Substitutions in a minibinder against a bacterial isochorismatase family protein

Our target is a bacterial isochorismatase family protein, possibly just one domain of it: MSTPLWFAVVANRVSRHAHARLDGHLRERGVRRLAICGVMSEMCVAAARGALARGYGVVLPHTAHATYCVPAGPGPSRAVPAALAARVAEWPLGDDVEVVADPDAVPFRPR

Our starting minibinder has 84 residues: LIIFLSAFNFKNGGGGAQAIIALDEPPPPPPADDDDEEDEEEFEQLLEQFLDNIEQAARQIGNEVLYESIRRLFERALEAARAQ

In silico complex, binder last:
Amino acid sequence: MSTPLWFAVVANRVSRHAHARLDGHLRERGVRRLAICGVMSEMCVAAARGALARGYGVVLPHTAHATYCVPAGPGPSRAVPAALAARVAEWPLGDDVEVVADPDAVPFRPR
Amino acid sequence: LIIFLSAFNFKNGGGGAQAIIALDEPPPPPPADDDDEEDEEEFEQLLEQFLDNIEQAARQIGNEVLYESIRRLFERALEAARAQ
């Protein structure tokens, strides 16, 4: 019961170099669509936008990302509870990314 | 199956981890040599650490569905890869 594995990267931050290596592997395999998940929601959105800029289709499961409470900031800014911050992070993706309810709604395989 | 895993720390207490999963991957190439087990063992160790990072972050955030959602996404990815 073996699945070929060829890529895992640990990074202290999302970097252009790590994404370039991934992009090369994906193109080599003919991959056109990606799902993204994890913590923080804001980073998942950033990765989604990077993937869109490279021509990929992107699916983002709403229940598969989360983020921390955003602390109060400068001026009259106020703290944002974690659940609201996660929702606000994904909202501007609009029609560019397929935001689906949960992992069961993710369309694996070409339609 | 192509999975990109990353882990990171944010300022003063937030840890994070991210996965990017190929949705329309063609069948994987045949194993090229006898170091398949070492590669798979390394990937399993990295995946375990990724899920531990996710679980820890989910607890700090107070999100009770994140861990199982991500596990379910990986299960679907594996099911899709084997169905080919």

Let's look at the site. The binder's first strand pairs with the target backbone at Val9, and its second runs along target Ala35 to Val39. Its first helix reaches target Val39 and Tyr68, while its second covers target Thr63 to Ala66 and a largely nonpolar patch around Pro103 and Phe108.

All structures and effects here come from comparing computed models, not from measurement. Each design is made from the best so far, which we'll call the template.

We begin with Phe4Ala, Glu25Pro, Glu40Ala and Ala57Glu. On the target, Val9, Ala18, His19 and Leu22 surround the phenylalanine, Arg29 and Leu5 meet the respective glutamates, and Val39 meets the alanine. If you make these substitutions, predicted binding stays put. The binder shifts, Ala4 keeps only target Leu22, and the Arg29 salt bridge goes. Glu57 hydrogen-bonds to target Tyr68, perhaps offsetting the losses.

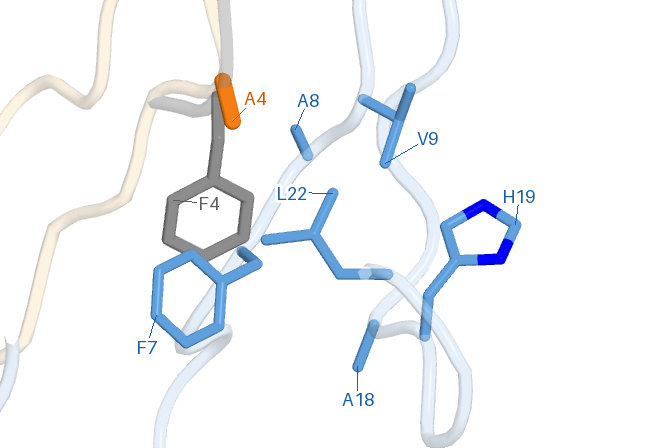
Phe4Ala, with the old side chain gray, the new one orange, and target residues including Val9 and Leu22 blue. Dashes in these pictures mark polar contacts in a single prediction; a bond that most other predictions lack is treated as absent in the text.

Next come Ala7Val, Pro29Glu, Ile61Met and Leu73Val. The first two sites are peripheral, but in the helices Ile61 touches target Val39 and Ala66 to Tyr68, and Leu73 touches target Cys37, Pro103, Val106 and Phe108. For the complex, this is a predicted affinity-neutral change. Val73 retains only target Pro103, while the longer Met61 adds target Ala82, so loss and gain may cancel.

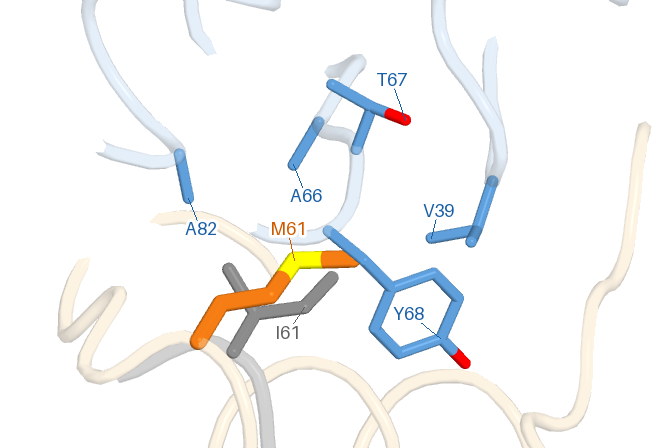
Ile61Met beside target Val39, Tyr68 and Ala82.

Now take Ile61Val, Asn63Tyr, Leu66Val and Leu73Glu. Between the helix positions we just met, Asn63 touches target Ala66, and Leu66 covers target Ala64 to Ala66. The affinity prediction comes back sharply down. Val61 loses target Val39 and Ala66, and Glu73 sits against target Cys37, Pro103 and Phe108. Burying a charge in that nonpolar patch is a likely cost, though it isn't tested alone.

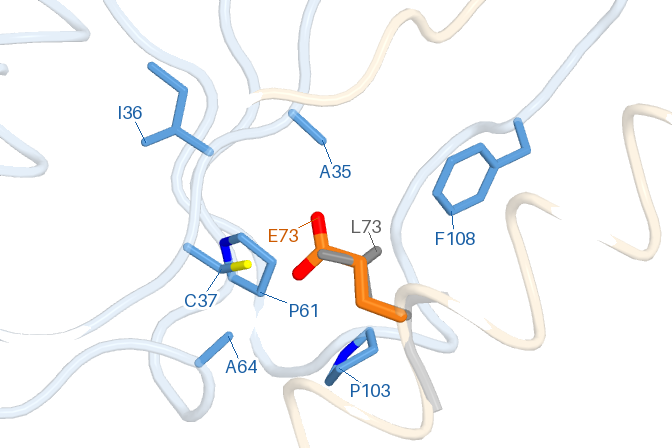
Leu73Glu among target Cys37, Pro103 and Phe108.

Leu66Ala and Ser69Ala change the second helix, where the leucine lies by target His65 and the serine hydrogen-bonds to target Thr63. With both considered, binding is expected to stay level with the template. The hydrogen bonds vanish and position 66 only grazes the target, but binder Ile54 and Ile70 gain contacts that may compensate.

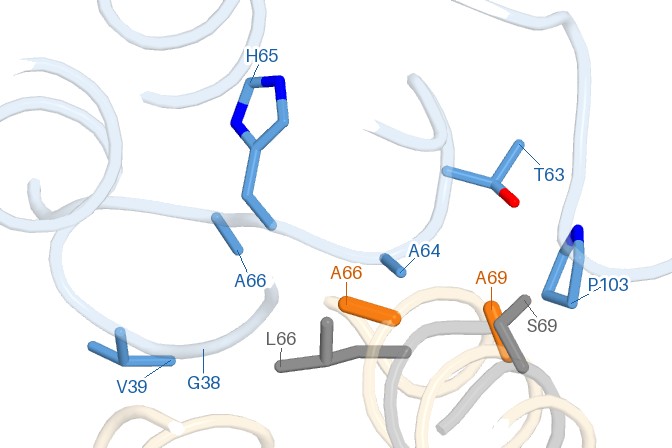
Ser69Ala and Leu66Ala along target Thr63 to Ala66.

What about just Phe4Ala and Ala57Glu, at the sites facing target Leu22 and Val39? If you make this pair, modelled binding holds steady. Again the binder shifts and Glu57 bonds to target Tyr68, and now Asp39 forms a salt bridge with target Arg13. These gains may mask the loss of the ring.

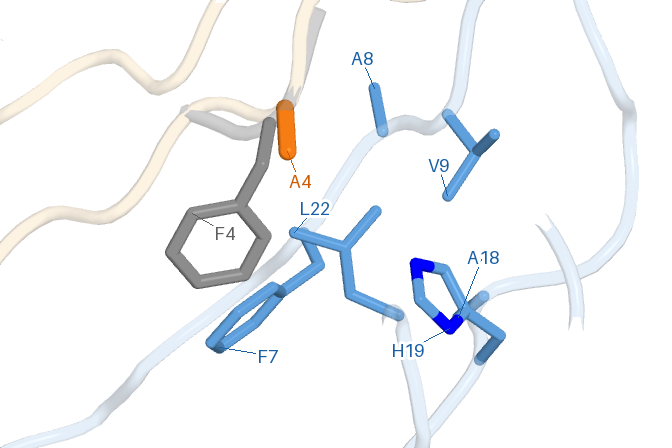
Phe4Ala near target Val9, Ala18, His19 and Leu22.

Phe10Leu and Gln18Asn alter both strands. Phe10 rests against target Met40 and Met43, and Gln18 bonds to the latter's backbone. In the complex, the pair is computed to be affinity-neutral. Leu10 trades target Met43 for Tyr68, and the shorter Asn18 loses the bond, which suggests it is dispensable here.

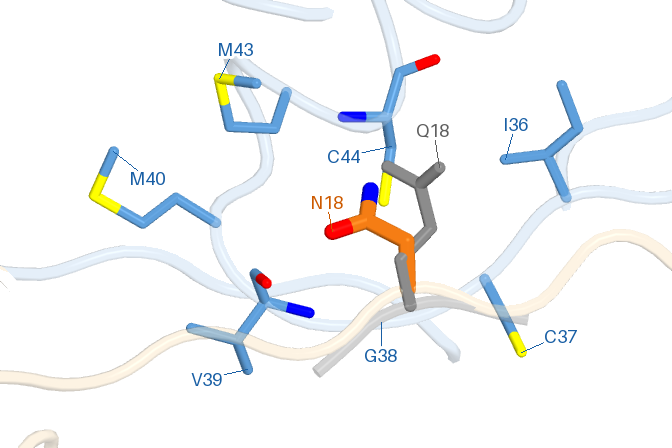
Gln18Asn beside target Met40, Met43 and Cys44.

Consider Ile2Val, Phe4Gln, Phe10Leu and Ala17Tyr. Besides the two phenylalanines, these replace Ile2, which touches target Trp6, Leu26 and Arg29, and Ala17, which pairs with target Val39. Predicted affinity reads flat. Val2 keeps only target Leu26, and Gln4 only target Leu22. Tyr17 preserves the pairing, which uses backbone atoms. The contacts don't explain why the thinner packing is tolerated.

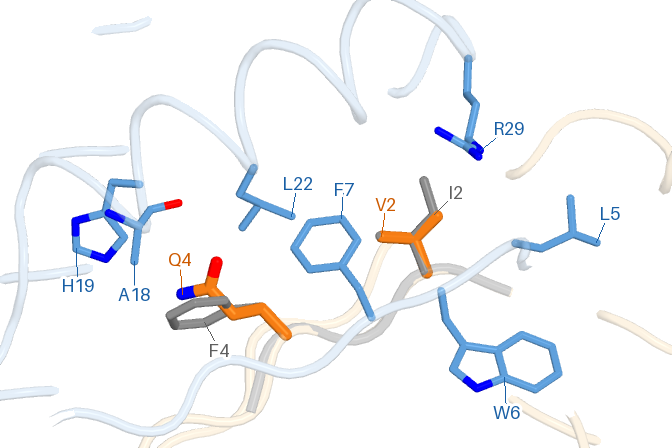
Phe4Gln and Ile2Val near target Trp6, Leu22 and Arg29.

Leu5Phe and Phe8Leu lie in the first strand, where binder Leu5 pairs with target Val9 and Phe8 touches target Val39 and Met43. Once both are made, we expect binding to match the template. Phe5 keeps the backbone bond and Leu8 meets target Arg13 instead, so pairing may matter more here than side-chain identity.

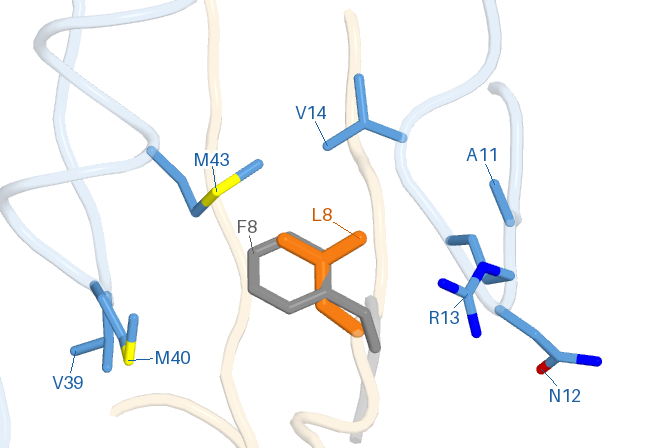
Phe8Leu with target Arg13, Val39 and Met43.

Now we combine Ala17Tyr and Glu38Val. Ala17 pairs with target Val39, while Glu38, in the acidic loop, has no lasting partner. If you make these two, predicted binding goes up, and this becomes our template. Tyr17 keeps its pairing. Val38 lies against target Trp6 and bonds to its backbone, and binder Asp34 gains target Phe7. Valine favors extended backbones and may help the loop settle along this target strand, although neither substitution is isolated.

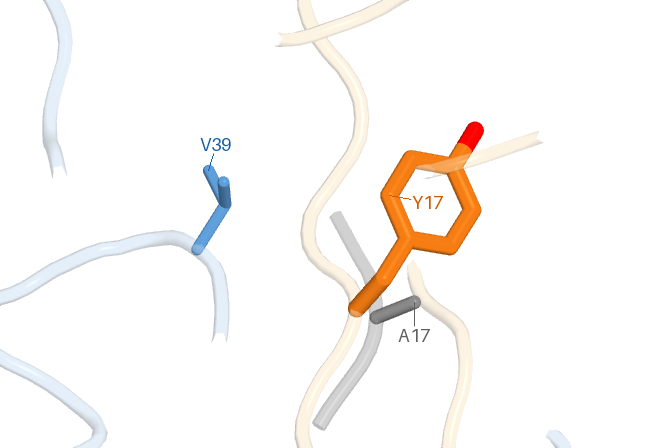
Ala17Tyr beside target Val39.

Onto that template go Leu23Val, Pro28Tyr, Asp36Ile and Val38Tyr, all in loops. Leu23 nestles among target Ala35, Val59 and Phe108, Pro28 touches target Leu5, Asp36 bonds to target Ala8, Arg21 and His25, and Val38 holds target Trp6. For the complex, the predicted change is affinity-neutral. Positions 28, 36 and 38 all disengage, while Val23 loses target Val59 but adds Pro107 and a backbone bond to Arg109. Apparently the contacts at 36 and 38 can be traded for others.

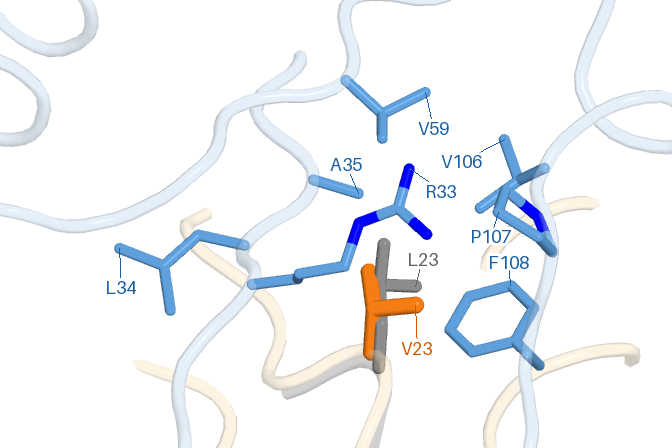
Leu23Val among target Arg33, Val59 and Phe108.

Next are Ile21Glu and Ile61Ala. Ile21 pairs with target Ala35, and Ile61 fills the space by target Val39 and Tyr68. The computed verdict on affinity is far lower. The binder docks differently, with Glu21 disengaged and Ala61 just brushing target Tyr68. A charge in the pairing strand and a loss of nonpolar bulk could both contribute.

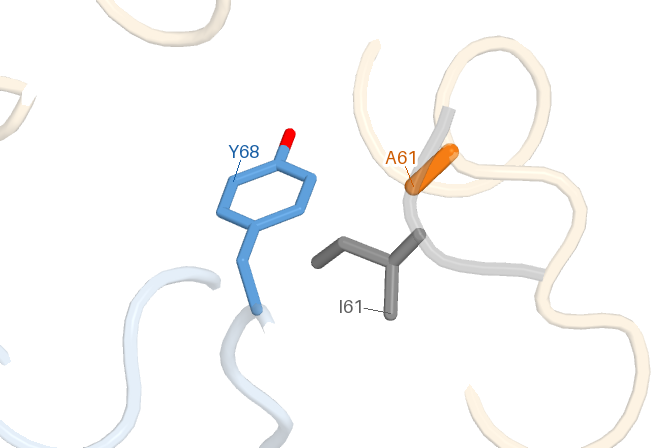
Ile61Ala near target Tyr68, with the old binder laid onto the new pose.

Take Gln60Phe with Leu73Val. Gln60 leans on target Tyr68, and Leu73 spans the patch from target Cys37 to Phe108. With these in place, binding is expected to decrease relative to the template. Phe60 keeps its neighbor, but Val73 reaches only target Pro103, and the first strand loses contacts. Valine may underfill the patch; when it was tolerated earlier, it had a different template and companions, including Met61.

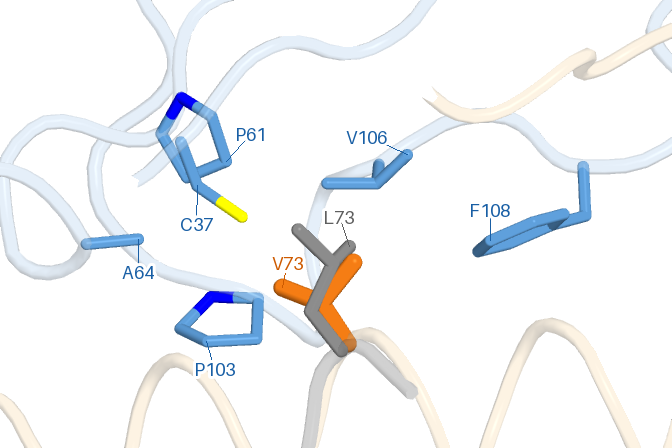
Leu73Val facing target Cys37, Pro103, Val106 and Phe108.

Then come Gln18Ala, Val38Leu, Ala57Arg and Leu66Ala. Gln18 bonds to target Met43, Val38 to target Trp6, Ala57 now only skims target Val39, and Leu66 covers target Ala64 to Ala66. If you make all four, predicted binding goes down. Arg57 gains a firmer touch on target Val39, but the other three lose their holds. Similar losses were tolerated in separate designs, so their accumulation may be the trouble.

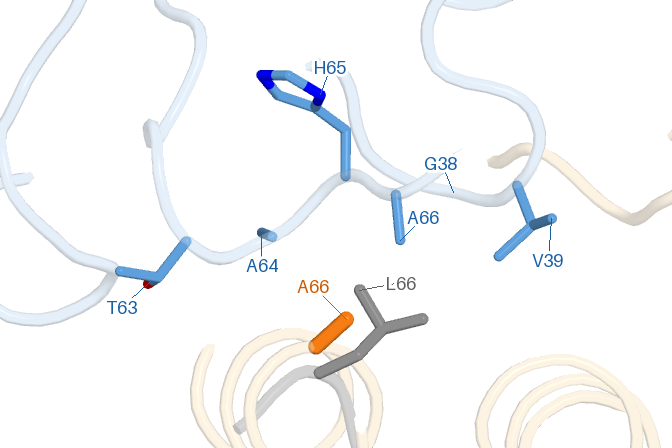
Leu66Ala beside target Ala64, His65 and Ala66.

Ile2Tyr and Ile21Tyr put a ring on each strand. Ile2 now touches target Phe7, His25, Leu26 and Arg29, and Ile21 pairs with target Ala35. For the complex, this is predicted to be strongly affinity-reducing. The binder shifts, Tyr2 keeps only target Arg29, and Tyr21 and Leu1 lose their backbone pairing. The rings may be too bulky for the strands to stay aligned.

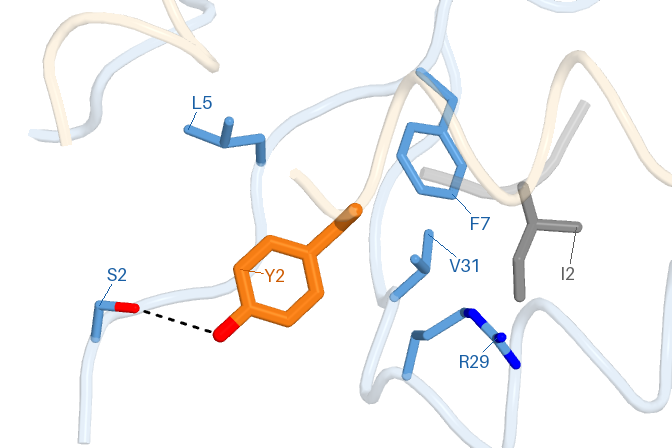
Ile2Tyr near target Phe7 and Arg29, with the old binder laid onto the new pose.

Now consider Gly14Arg, Pro26Ser, Pro27Gly and Ala80Asn. Gly14 grazes target Tyr68, Pro26 touches target Arg29 and Gly30, Pro27 has no regular partner, and Ala80 meets target Phe108. The affinity prediction comes back up, so all four enter the template. Arg14 lies along target Tyr68 and bonds to the backbone of target Cys69. Ser26 makes a backbone bond with target Arg29, Gly27 stays free, and Asn80 keeps its neighbor. Replacing prolines restores backbone NH groups and flexibility, and arginine adds reach; either could help.

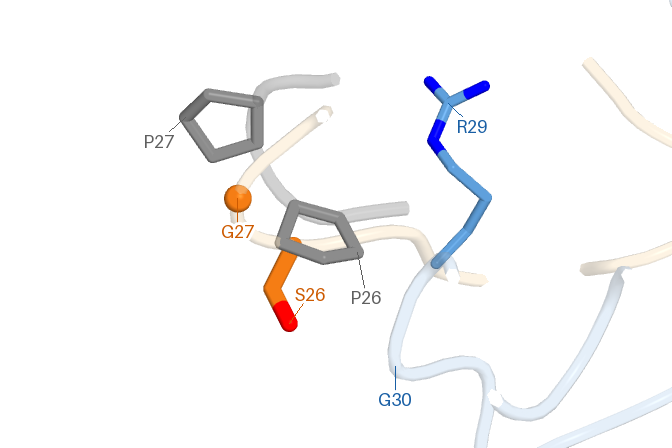
Pro26Ser and Pro27Gly beside target Arg29 and Gly30.

We turn to Phe4Ala, Phe10Pro, Glu40Ala and Leu66Ala. Phe4's pocket now includes target Ala11, while the other three touch target Met40, Trp6 and Ala64 to Ala66, respectively. Taking them together, binding is expected to fall below the template. Ala4 keeps only target Leu22, the others make little or no contact, and binder Leu1 comes unpaired. Lost packing plausibly contributes, as might proline's poor fit in a strand.

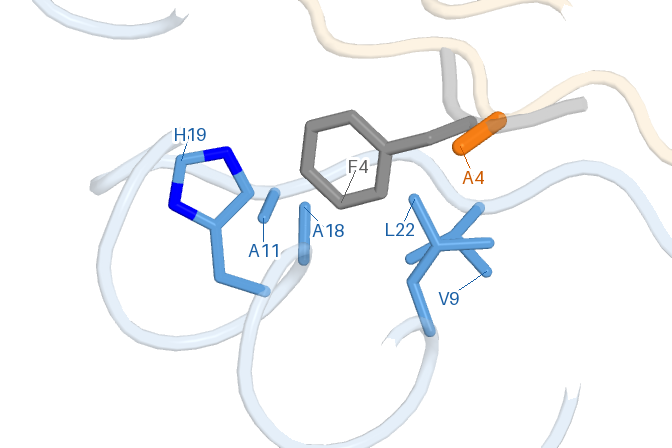
Phe4Ala among target Val9, Ala11, His19 and Leu22.

Here are Phe4Thr, Glu37Val, Leu66Ala and Leu78Ile. Phe4 and Leu66 sit as before, Glu37 touches target Phe7, and Leu78, in the second helix, touches target Trp6. If you make this set, modelled binding drops. Thr4 meets target Asn12 instead of the pocket, the other three largely let go, and Ile3 loses its bond to target Phe7. Shrinking position 4 may cost more when other contacts along that target strand go too.

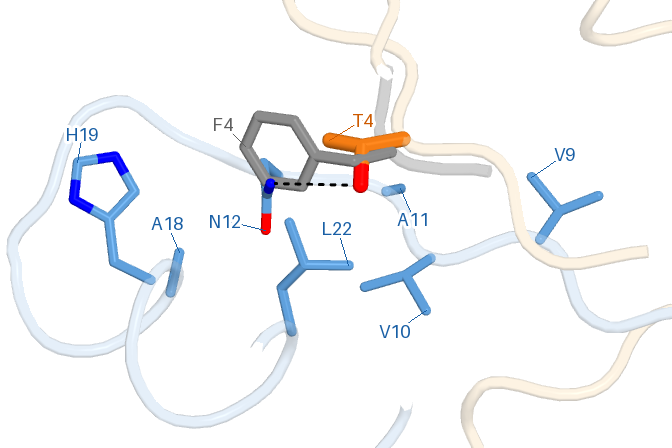
Phe4Thr near target Val9, Asn12 and Leu22.

The best design therefore carries Ala17Tyr and Glu38Val, followed by Gly14Arg, Pro26Ser, Pro27Gly and Ala80Asn. It is predicted to bind far better than the start, with a confidently modelled interface.

Here is its sequence: LIIFLSAFNFKNGRGGYQAIIALDESGPPPPADDDDEVDEEEFEQLLEQFLDNIEQAARQIGNEVLYESIRRLFERALENARAQ

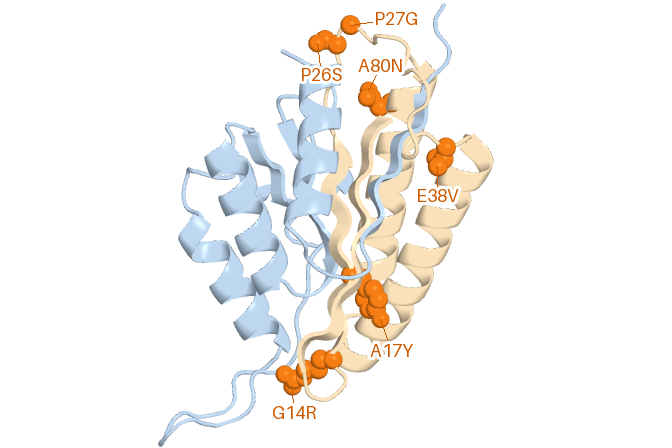
The final complex, with the target pale blue, the binder pale orange, and side chains that differ from the start as orange spheres.

So what does this target want? The predictions favor backbone pairing along two stretches: binder residues 1 to 7 against target Leu5 to Ala11, and binder residues 17 to 23 against target Val39 back to Arg33. Around these they favor nonpolar side chains, with isoleucine at binder positions 2 and 21, isoleucine or perhaps methionine at 61, and leucine at 73. Binder Phe4 and Leu66 are worth keeping, though some combinations tolerate smaller residues.

At the edges, the predictions favor valine at 38 by target Trp6, arginine at 14 by target Tyr68, and serine and glycine at 26 and 27 near target Arg29, each supported only as part of a group. They argue against the combinations that put glutamate at 21 or 73 while shrinking 61, against tyrosines at 2 and 21 together, and against stripping several contacts at once with little gained in return.